Mutating a nanobody against a DUF4176 protein

The target is a DUF4176 domain-containing protein from Eubacteriales, or possibly one domain of it: MVMNKKIEQLLPIGTVVRIKGAKKRIMIHGIMIKIGDTNYDYAGVLYPEGLLGTESQIAFQAEDIDKIDFIGFIDAERQAFIAEQVIKQESEESNE

The starting binder is a 112-residue nanobody (VHH): EVQLVESGGGLVQAGGSLRLSCVASGITSSDSVLAWYRQPPGNERDWVATIHNDQTHYADSVKGRFTVSRDNAKNTLYLQMNSLEPEDTATYYCWDWNHPIWGQGTLVTVSS

The two are predicted to dock like this:
């Protein structure tokens, strides 16, 4: 199943965003999340509360983001992880 | 449609400095996540720096030597490169995280 957003465009975990129609901000703590049969670009928790319990987690798509208030940490390790995921996706699409 | 045009590359001696520019045309916003990448001859494109508002991140190999900045009024992204080393030789590209569009790049050659 192909994600709606290119893996290269995914925001880093720790990013704080505003979601269309929501009053609370969300901090991203997961990417490329599958829940049941649905793939989501992100999973996050309410900012500033964080993870209060499993019920406080929210899955959403990149298209739901209205504004970025804070971008999370980016370094070579994070960028290498993303590059590996792109290669993995291309391999699965072409042959496997 | 957003287009990105890099400039400011050239030949420089080791230890020298250059400032690269990237001008965006079309739709841009202050909320854009912008980046510099570089591609050394015969190698893959490597991440160099990212900027969003006042937040910046750098690859370890350039920390303390390179500074990314942005002028929103001019829709221009800058990369100030100081203490240049031969290993910095590459074609430098800017990139818009929100609109994944590569520019043509600008060649930087650092001679020893």
């Amino acid at each position: 199943m192909v994600m709606n957003k290119k893996i290269e465009q995914l925001l880093p975990i720790g990013t704080v965003v505003r979601i269309k129609g929501a009053k609370k901000r969300i901090m991203i703590h997961g990417i490329m999340i599958k829940i049941g049969d649905t793939n989501y670009d992100y999973a996050g928790v309410l900012y500033p509360e964080g993870l209060l319990g499993t019920e406080s987690q929210i899955a959403f798509q990149a298209e739901d983001i209205d504004k970025i208030d804070f971008i999370g940490f980016i370094d070579a390790e994070r960028q290498a992880f993303i590059a590996e995921q792109v290669i993995k996706q291309e391999s699965e699409e072409s042959n496997e | 449609e957003v287009q990105l045009v890099e400039s400011g590359g050239g030949l420089v001696q080791a230890g020298g400095s250059l400032r690269l520019s990237c001008v965006a045309s079309g739709i841009t916003s202050s909320d854009s996540v912008l980046a510099w990448y570089r591609q050394p001859p015969g190698n893959e494109r490597d991440w160099v720096a990212t900027i969003h508002n006042d937040q910046t991140h750098y690859a370890d190999s350039v920390k303390g030597r390179f500074t990314v900045s942005r002028d929103n009024a001019k829709n221009t992204l800058y990369l100030q490169m100081n203490s240049l080393e031969p290993e910095d030789t590459a074609t430098y590209y800017c990139w818009d995280w929100n609109h994944p569009i590569w520019g043509q790049g600008t060649l930087v050659t650092v001679s020893s």

The site centers on the target's stretch from Asp66 to Ile74, a strand running into a loop, with Gln9, Leu10 and the helical Gln79 nearby. Residues are numbered sequentially along each chain, not by an antibody scheme. The structures and outcomes here all come from computer prediction, with nothing measured at the bench. Each round mutates the running best, which at first is the starting nanobody.

Round 1. Trp97Phe shrinks a CDR3 residue that hydrogen-bonds to the backbone of target Gln9 and Leu10 and rests against target Gln9 and Ile74. All told, the variant is predicted to bind far more weakly, and Trp97 stays. The mutant has no reliable placement on the target. Phenylalanine lacks both the indole NH and the breadth of tryptophan, and either loss could matter.

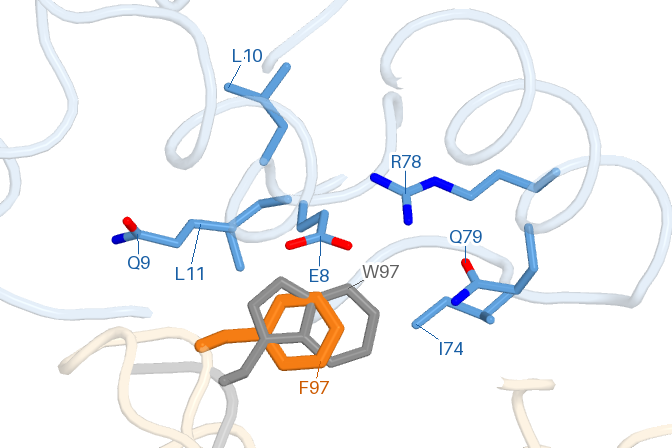
Trp97Phe near target Gln9, Leu10 and Ile74, with the old side chain in gray, the new one in orange and target residues in blue. Here and below, any dashes link polar atoms that lie close in one sampled model; the text follows the consensus of the predictions, so the two can differ.

Round 2. Pro100His replaces a CDR3 proline that sits against target Gln9. The variant is predicted to show much weaker binding than the running best, so it is dropped. No trustworthy bound arrangement emerges, which leaves no new contacts to explain why histidine suits this spot so poorly.

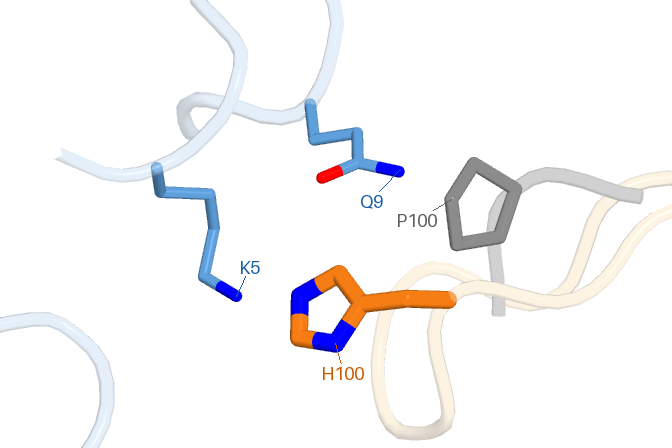
Pro100His beside target Lys5 and Gln9.

Round 3. Asp31Ser/His57Tyr/Asn98Thr alters all three CDRs. Binder Asp31 forms a salt bridge with target Lys67 and a hydrogen bond to the backbone of target Ile68. Binder His57 bonds to the target's Gly72 backbone and touches its Phe73 and Ile74, while binder Asn98 only grazes target Gln9. This nanobody is a far weaker predicted hit than the running best and is set aside. Its position on the target is uncertain, and no single mutation can take the blame.

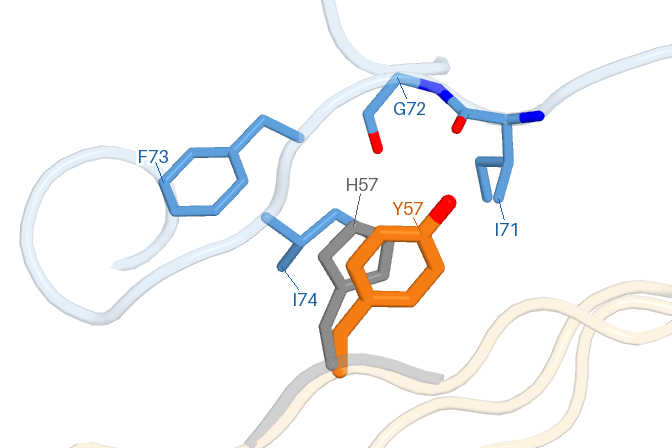
His57Tyr near target Gly72, Phe73 and Ile74, with the variant laid onto the earlier design's pose.

Round 4. Asp31Arg reverses the charge of the CDR1 residue that pairs with target Lys67 and bonds to target Ile68. In this variant, computed recognition of the target is far poorer, and Asp31 stays. There is no dependable complex to inspect, but a plausible cause is that a positive arginine facing a lysine turns attraction into repulsion.

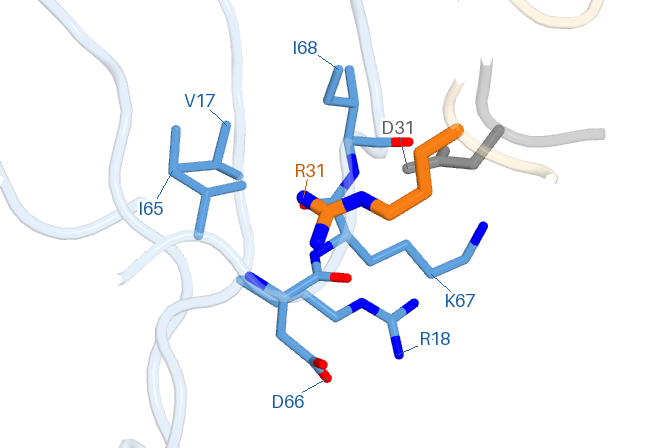
Asp31Arg near target Asp66, Lys67 and Ile68, with the variant overlaid on the earlier design's pose.

Round 5. His57Gln changes the CDR2 residue that bonds to the backbone of target Gly72 and lies against target Phe73 and Ile74. In short, predicted binding moves upward, and this variant becomes the running best. Gln57 keeps those contacts and adds a hydrogen bond to the backbone of target Ile74. Its flexible amide can donate and accept hydrogen bonds at once, which probably fits this loop better than the histidine ring does.

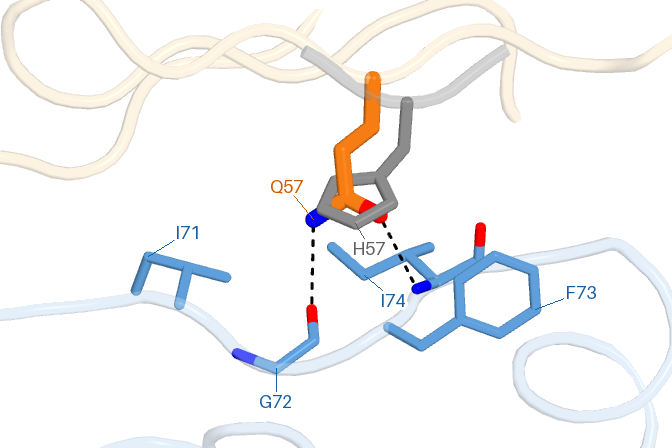
His57Gln alongside target Gly72, Phe73 and Ile74.

Round 6. His52Gln/Asn98Leu/Pro100Arg changes CDR2 and CDR3 together. Beforehand, binder His52 touches target Ile68 and Ile71, binder Asn98 brushes target Gln9, and binder Pro100 meets target Lys6 and Gln9. When the trio is modeled, the complex is stabilized, and all three mutations carry forward. The nanobody shifts. Its Gln52 bonds to the target backbone at Ile68, Asp69 and Ile71, its Leu98 lies against target Lys67 and Ile68, and its Arg100 touches target Ala62 and forms a salt bridge with target Glu63. Elsewhere, binder Val33, Thr50 and Trp95 gain contacts, while binder Asp31 and Tyr37 lose hydrogen bonds. The gains seem to outweigh the losses, though this round cannot divide the credit.

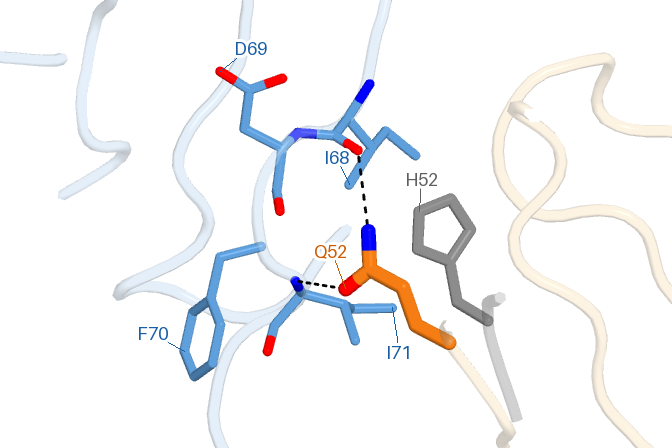
His52Gln next to target Ile68, Asp69, Phe70 and Ile71.

Round 7. Gln57Ser shortens the CDR2 side chain that bonds to the backbone of target Gly72 and Ile74. Overall, the variant is expected to bind more weakly, so Gln57 remains. Ser57 touches target Asp75 instead, and the nanobody moves, rearranging the contacts of its Val33, Trp47 and Thr50. Serine is polar too, but is probably too short to reach the same backbone groups.

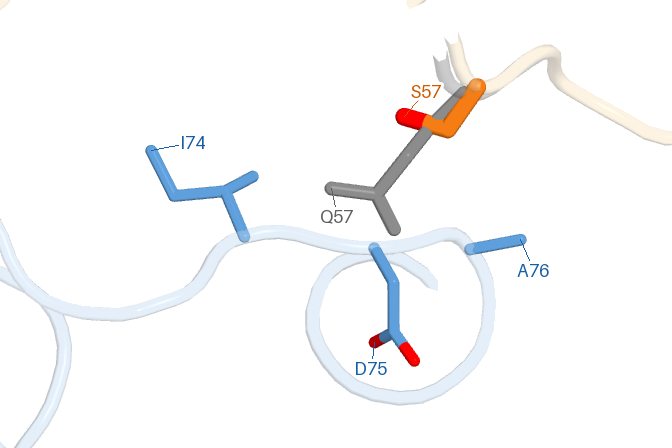
Gln57Ser near target Ile74, Asp75 and Ala76, with the old binder laid onto the new pose.

Round 8. Gln55Arg puts a charge on a CDR2 residue that leans on target Phe70 and bonds to the backbone of target Ile71. The variant is predicted to show stronger binding than the running best, and takes its place. Arg55 makes the same contacts, while binder Leu98 now also reaches target Ile65 and Asp66. A subtle reseating of CDR3 may help, since the contacts at position 55 do not explain the gain.

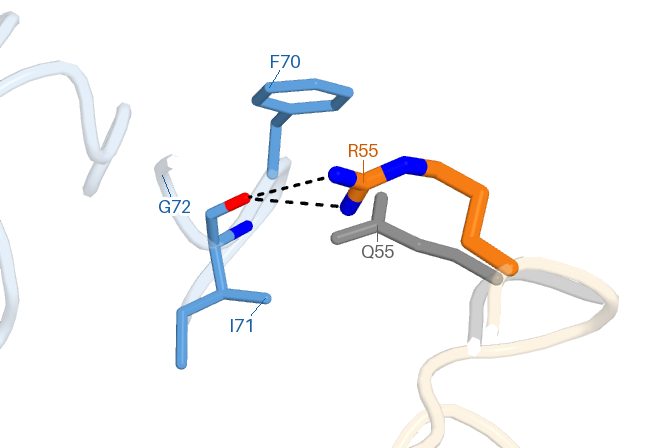
Gln55Arg beside target Phe70, Ile71 and Gly72.

Round 9. Gln57Tyr puts an aromatic ring in place of the amide that bonds to target Gly72 and Ile74. This binder is a weaker predicted hit than the running best and is not kept. Tyr57 rests on target Phe73 and Ile74 without the backbone bonds. Binder Thr50 trades target Ile71 for Ile74, and binder Glu44 comes near the similarly charged target Glu90. The bulky ring's packing apparently fails to make up for what is lost.

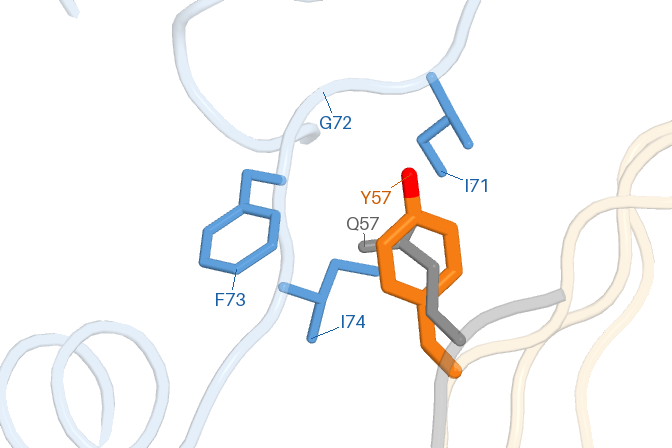
Gln57Tyr by target Gly72, Phe73 and Ile74.

Round 10. Leu98Asn restores the original CDR3 residue where leucine lies along the target from Ile65 to Ile68. In this variant, modeled recognition of the target is poorer, and Leu98 stays. Asn98 makes only glancing contact with target Ile68. This isolates one mutation from round 6 and, because the two side chains are similar in size, suggests that leucine's nonpolar surface is what helps.

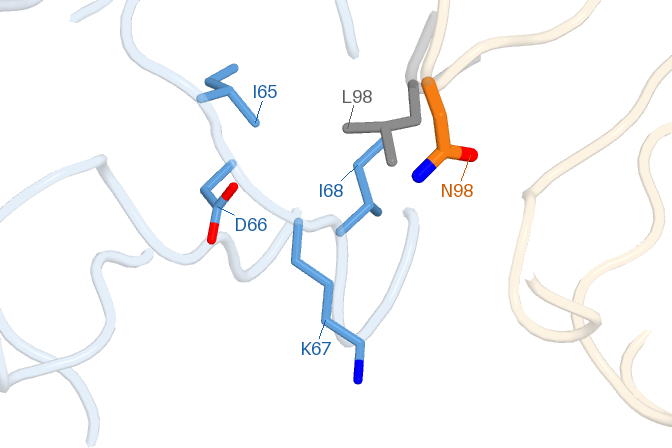
Leu98Asn with target Ile65, Asp66, Lys67 and Ile68.

Round 11. Arg55Tyr/Leu98Asn/Arg100Lys replaces three binder residues that engage, respectively, target Phe70 and Ile71, target Ile65 through Ile68, and target Ala62 and Glu63. The predicted direction for binding is sharply downward, and the running best stands. Tyr55 touches target Phe70 and Ile71 but makes no backbone bond, Asn98 hardly reaches target Ile68, and Lys100 sits by target Gln9 with no salt bridge. The drop exceeds that of Leu98Asn alone, so one or both of the other mutations likely add to it.

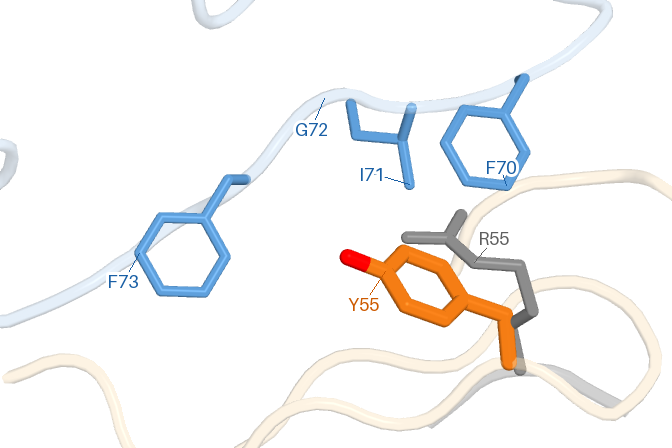
Arg55Tyr near target Phe70, Ile71 and Phe73.

Round 12. Asn53Leu/Thr56Leu/Trp97Tyr changes two CDR2 residues with no consistent target contact, plus the CDR3 tryptophan that now nestles against target Leu11, Ile71 and Ile74. When these mutations are modeled, the complex is destabilized, and none is kept. Neither leucine finds a steady partner. Tyr97 retains target Leu11 and Ile71 but not Ile74, and binder Arg100 loses its salt bridge. The smaller ring is a reasonable suspect, given round 1, but the leucines could act indirectly.

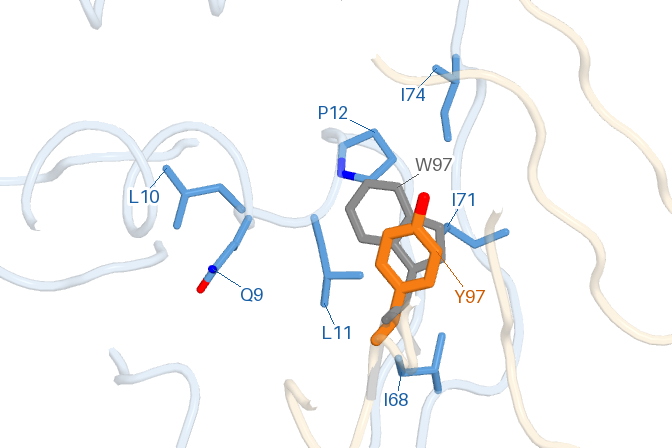
Trp97Tyr among target Leu11, Ile71 and Ile74.

Round 13. Leu98Ser places a small polar side chain where leucine covers target Ile65 through Ile68. All told, the variant is computed to bind more weakly, and leucine is retained. Ser98 merely skims target Ile68, much as asparagine does. Both results point to a need for nonpolar bulk against this stretch.

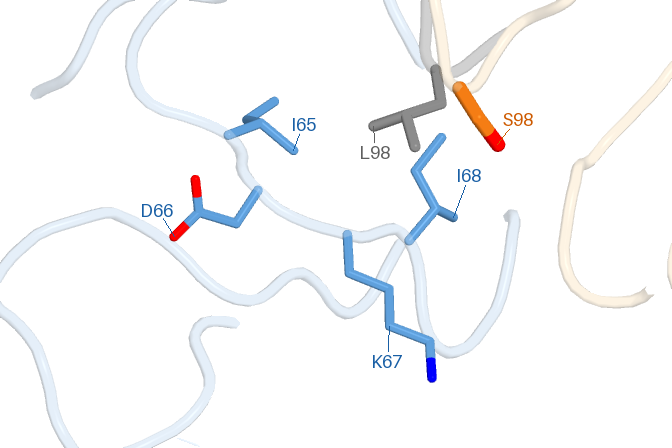
Leu98Ser opposite the target stretch from Ile65 to Ile68.

Round 14. Gln57Met swaps the glutamine that bonds to target Gly72 and Ile74 for a nonpolar residue of similar length. The variant is expected to show binding on par with the running best, which stays unchanged. Met57 settles against target Phe73 and Ile74 without the hydrogen bonds, so packing by a flexible chain can apparently stand in for them. Tyrosine touches the same residues yet fares worse, perhaps because of its shape. Binder Glu44 approaches target Glu90 here too, so that repulsion alone is unlikely to explain round 9.

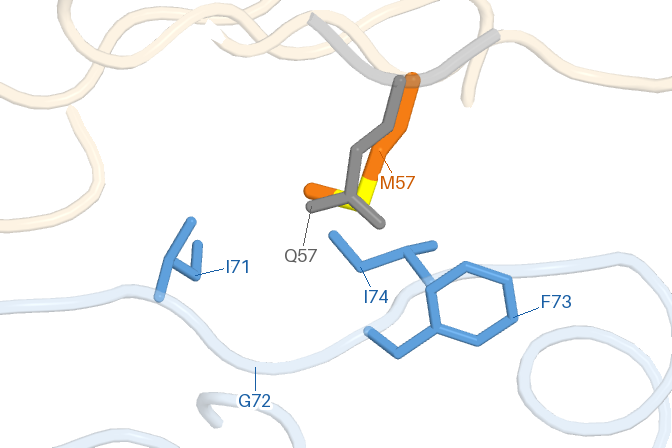
Gln57Met next to target Gly72, Phe73 and Ile74.

Round 15. Trp95Glu replaces a large aromatic residue at the base of CDR3 that touches target Gln9. The resulting binder is a far weaker predicted hit than the running best, and Trp95 stays. The mutant cannot be placed on the target with any certainty. That modest contact hardly explains so large a loss; the tryptophan may support the loop, or a negative charge may be unwelcome here.

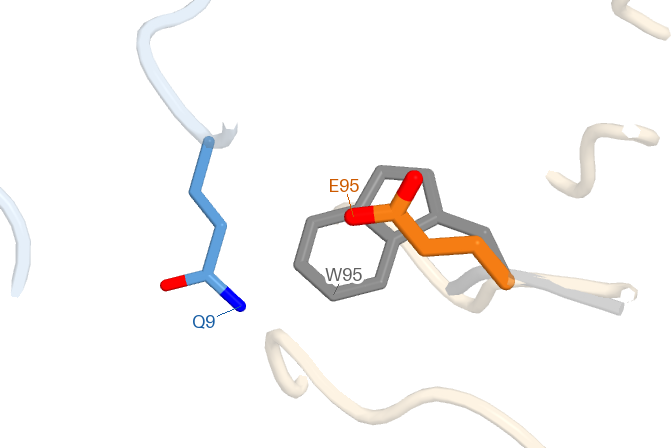
Trp95Glu beside target Gln9.

Round 16. Val33Ala trims a CDR1 side chain in contact with target Ile68 and Ile71. In this variant, predicted recognition of the target is intact but no better, so Val33 remains. Ala33 touches only target Ile71, and binder Gln52 loses its bond to the backbone of target Asp69. Both missing contacts appear dispensable.

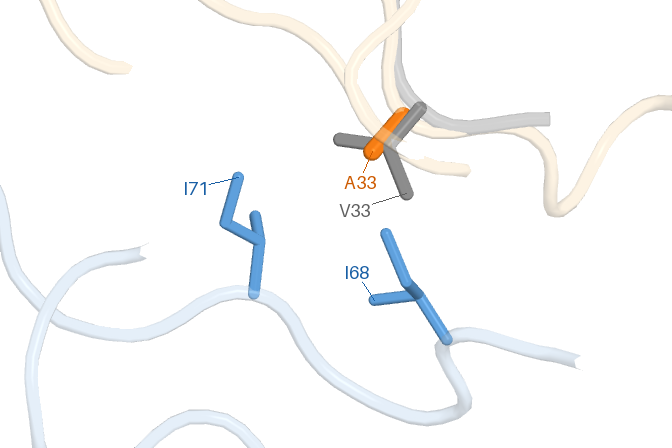
Val33Ala near target Ile68 and Ile71.

The overall best design is the one from round 8, carrying His52Gln/Gln55Arg/His57Gln/Asn98Leu/Pro100Arg. It is predicted to bind far better than the starting nanobody, and its interface is modeled with confidence.

Its sequence is: EVQLVESGGGLVQAGGSLRLSCVASGITSSDSVLAWYRQPPGNERDWVATIQNDRTQYADSVKGRFTVSRDNAKNTLYLQMNSLEPEDTATYYCWDWLHRIWGQGTLVTVSS

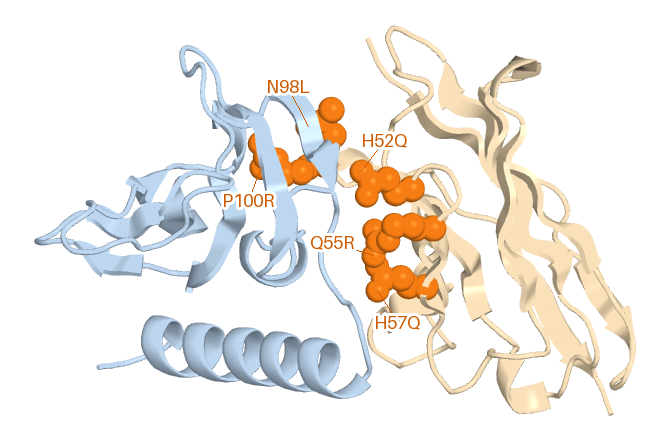
The whole final complex, with the target in pale blue, the binder in pale orange and the side chains that differ from the start as orange spheres.

What does this target want from a binder? The predictions favor CDR2 side chains that hydrogen-bond to the target backbone between Ile68 and Ile74. Binder Gln52, Arg55 and Gln57 do that job, although Gln52 is never tested alone. Position 57 seems to call for reach and flexibility: methionine matches glutamine, while histidine, serine and tyrosine fall short.

In CDR3, the predictions favor nonpolar bulk: Trp95 by target Gln9, Trp97 against target Leu11, Ile71 and Ile74, and Leu98 along target Ile65 to Ile68. Binder Arg100 adds a salt bridge to target Glu63, though its separate worth is unknown. Binder Val33, Trp47 and Thr50 complete the packing around the target's isoleucines, with alanine tolerated at position 33.

The predictions argue against small polar residues at binder position 98 and glutamate at 95. In the starting design they also disfavor phenylalanine at 97, histidine at 100 and arginine at 31, where the original aspartate pairs with target Lys67.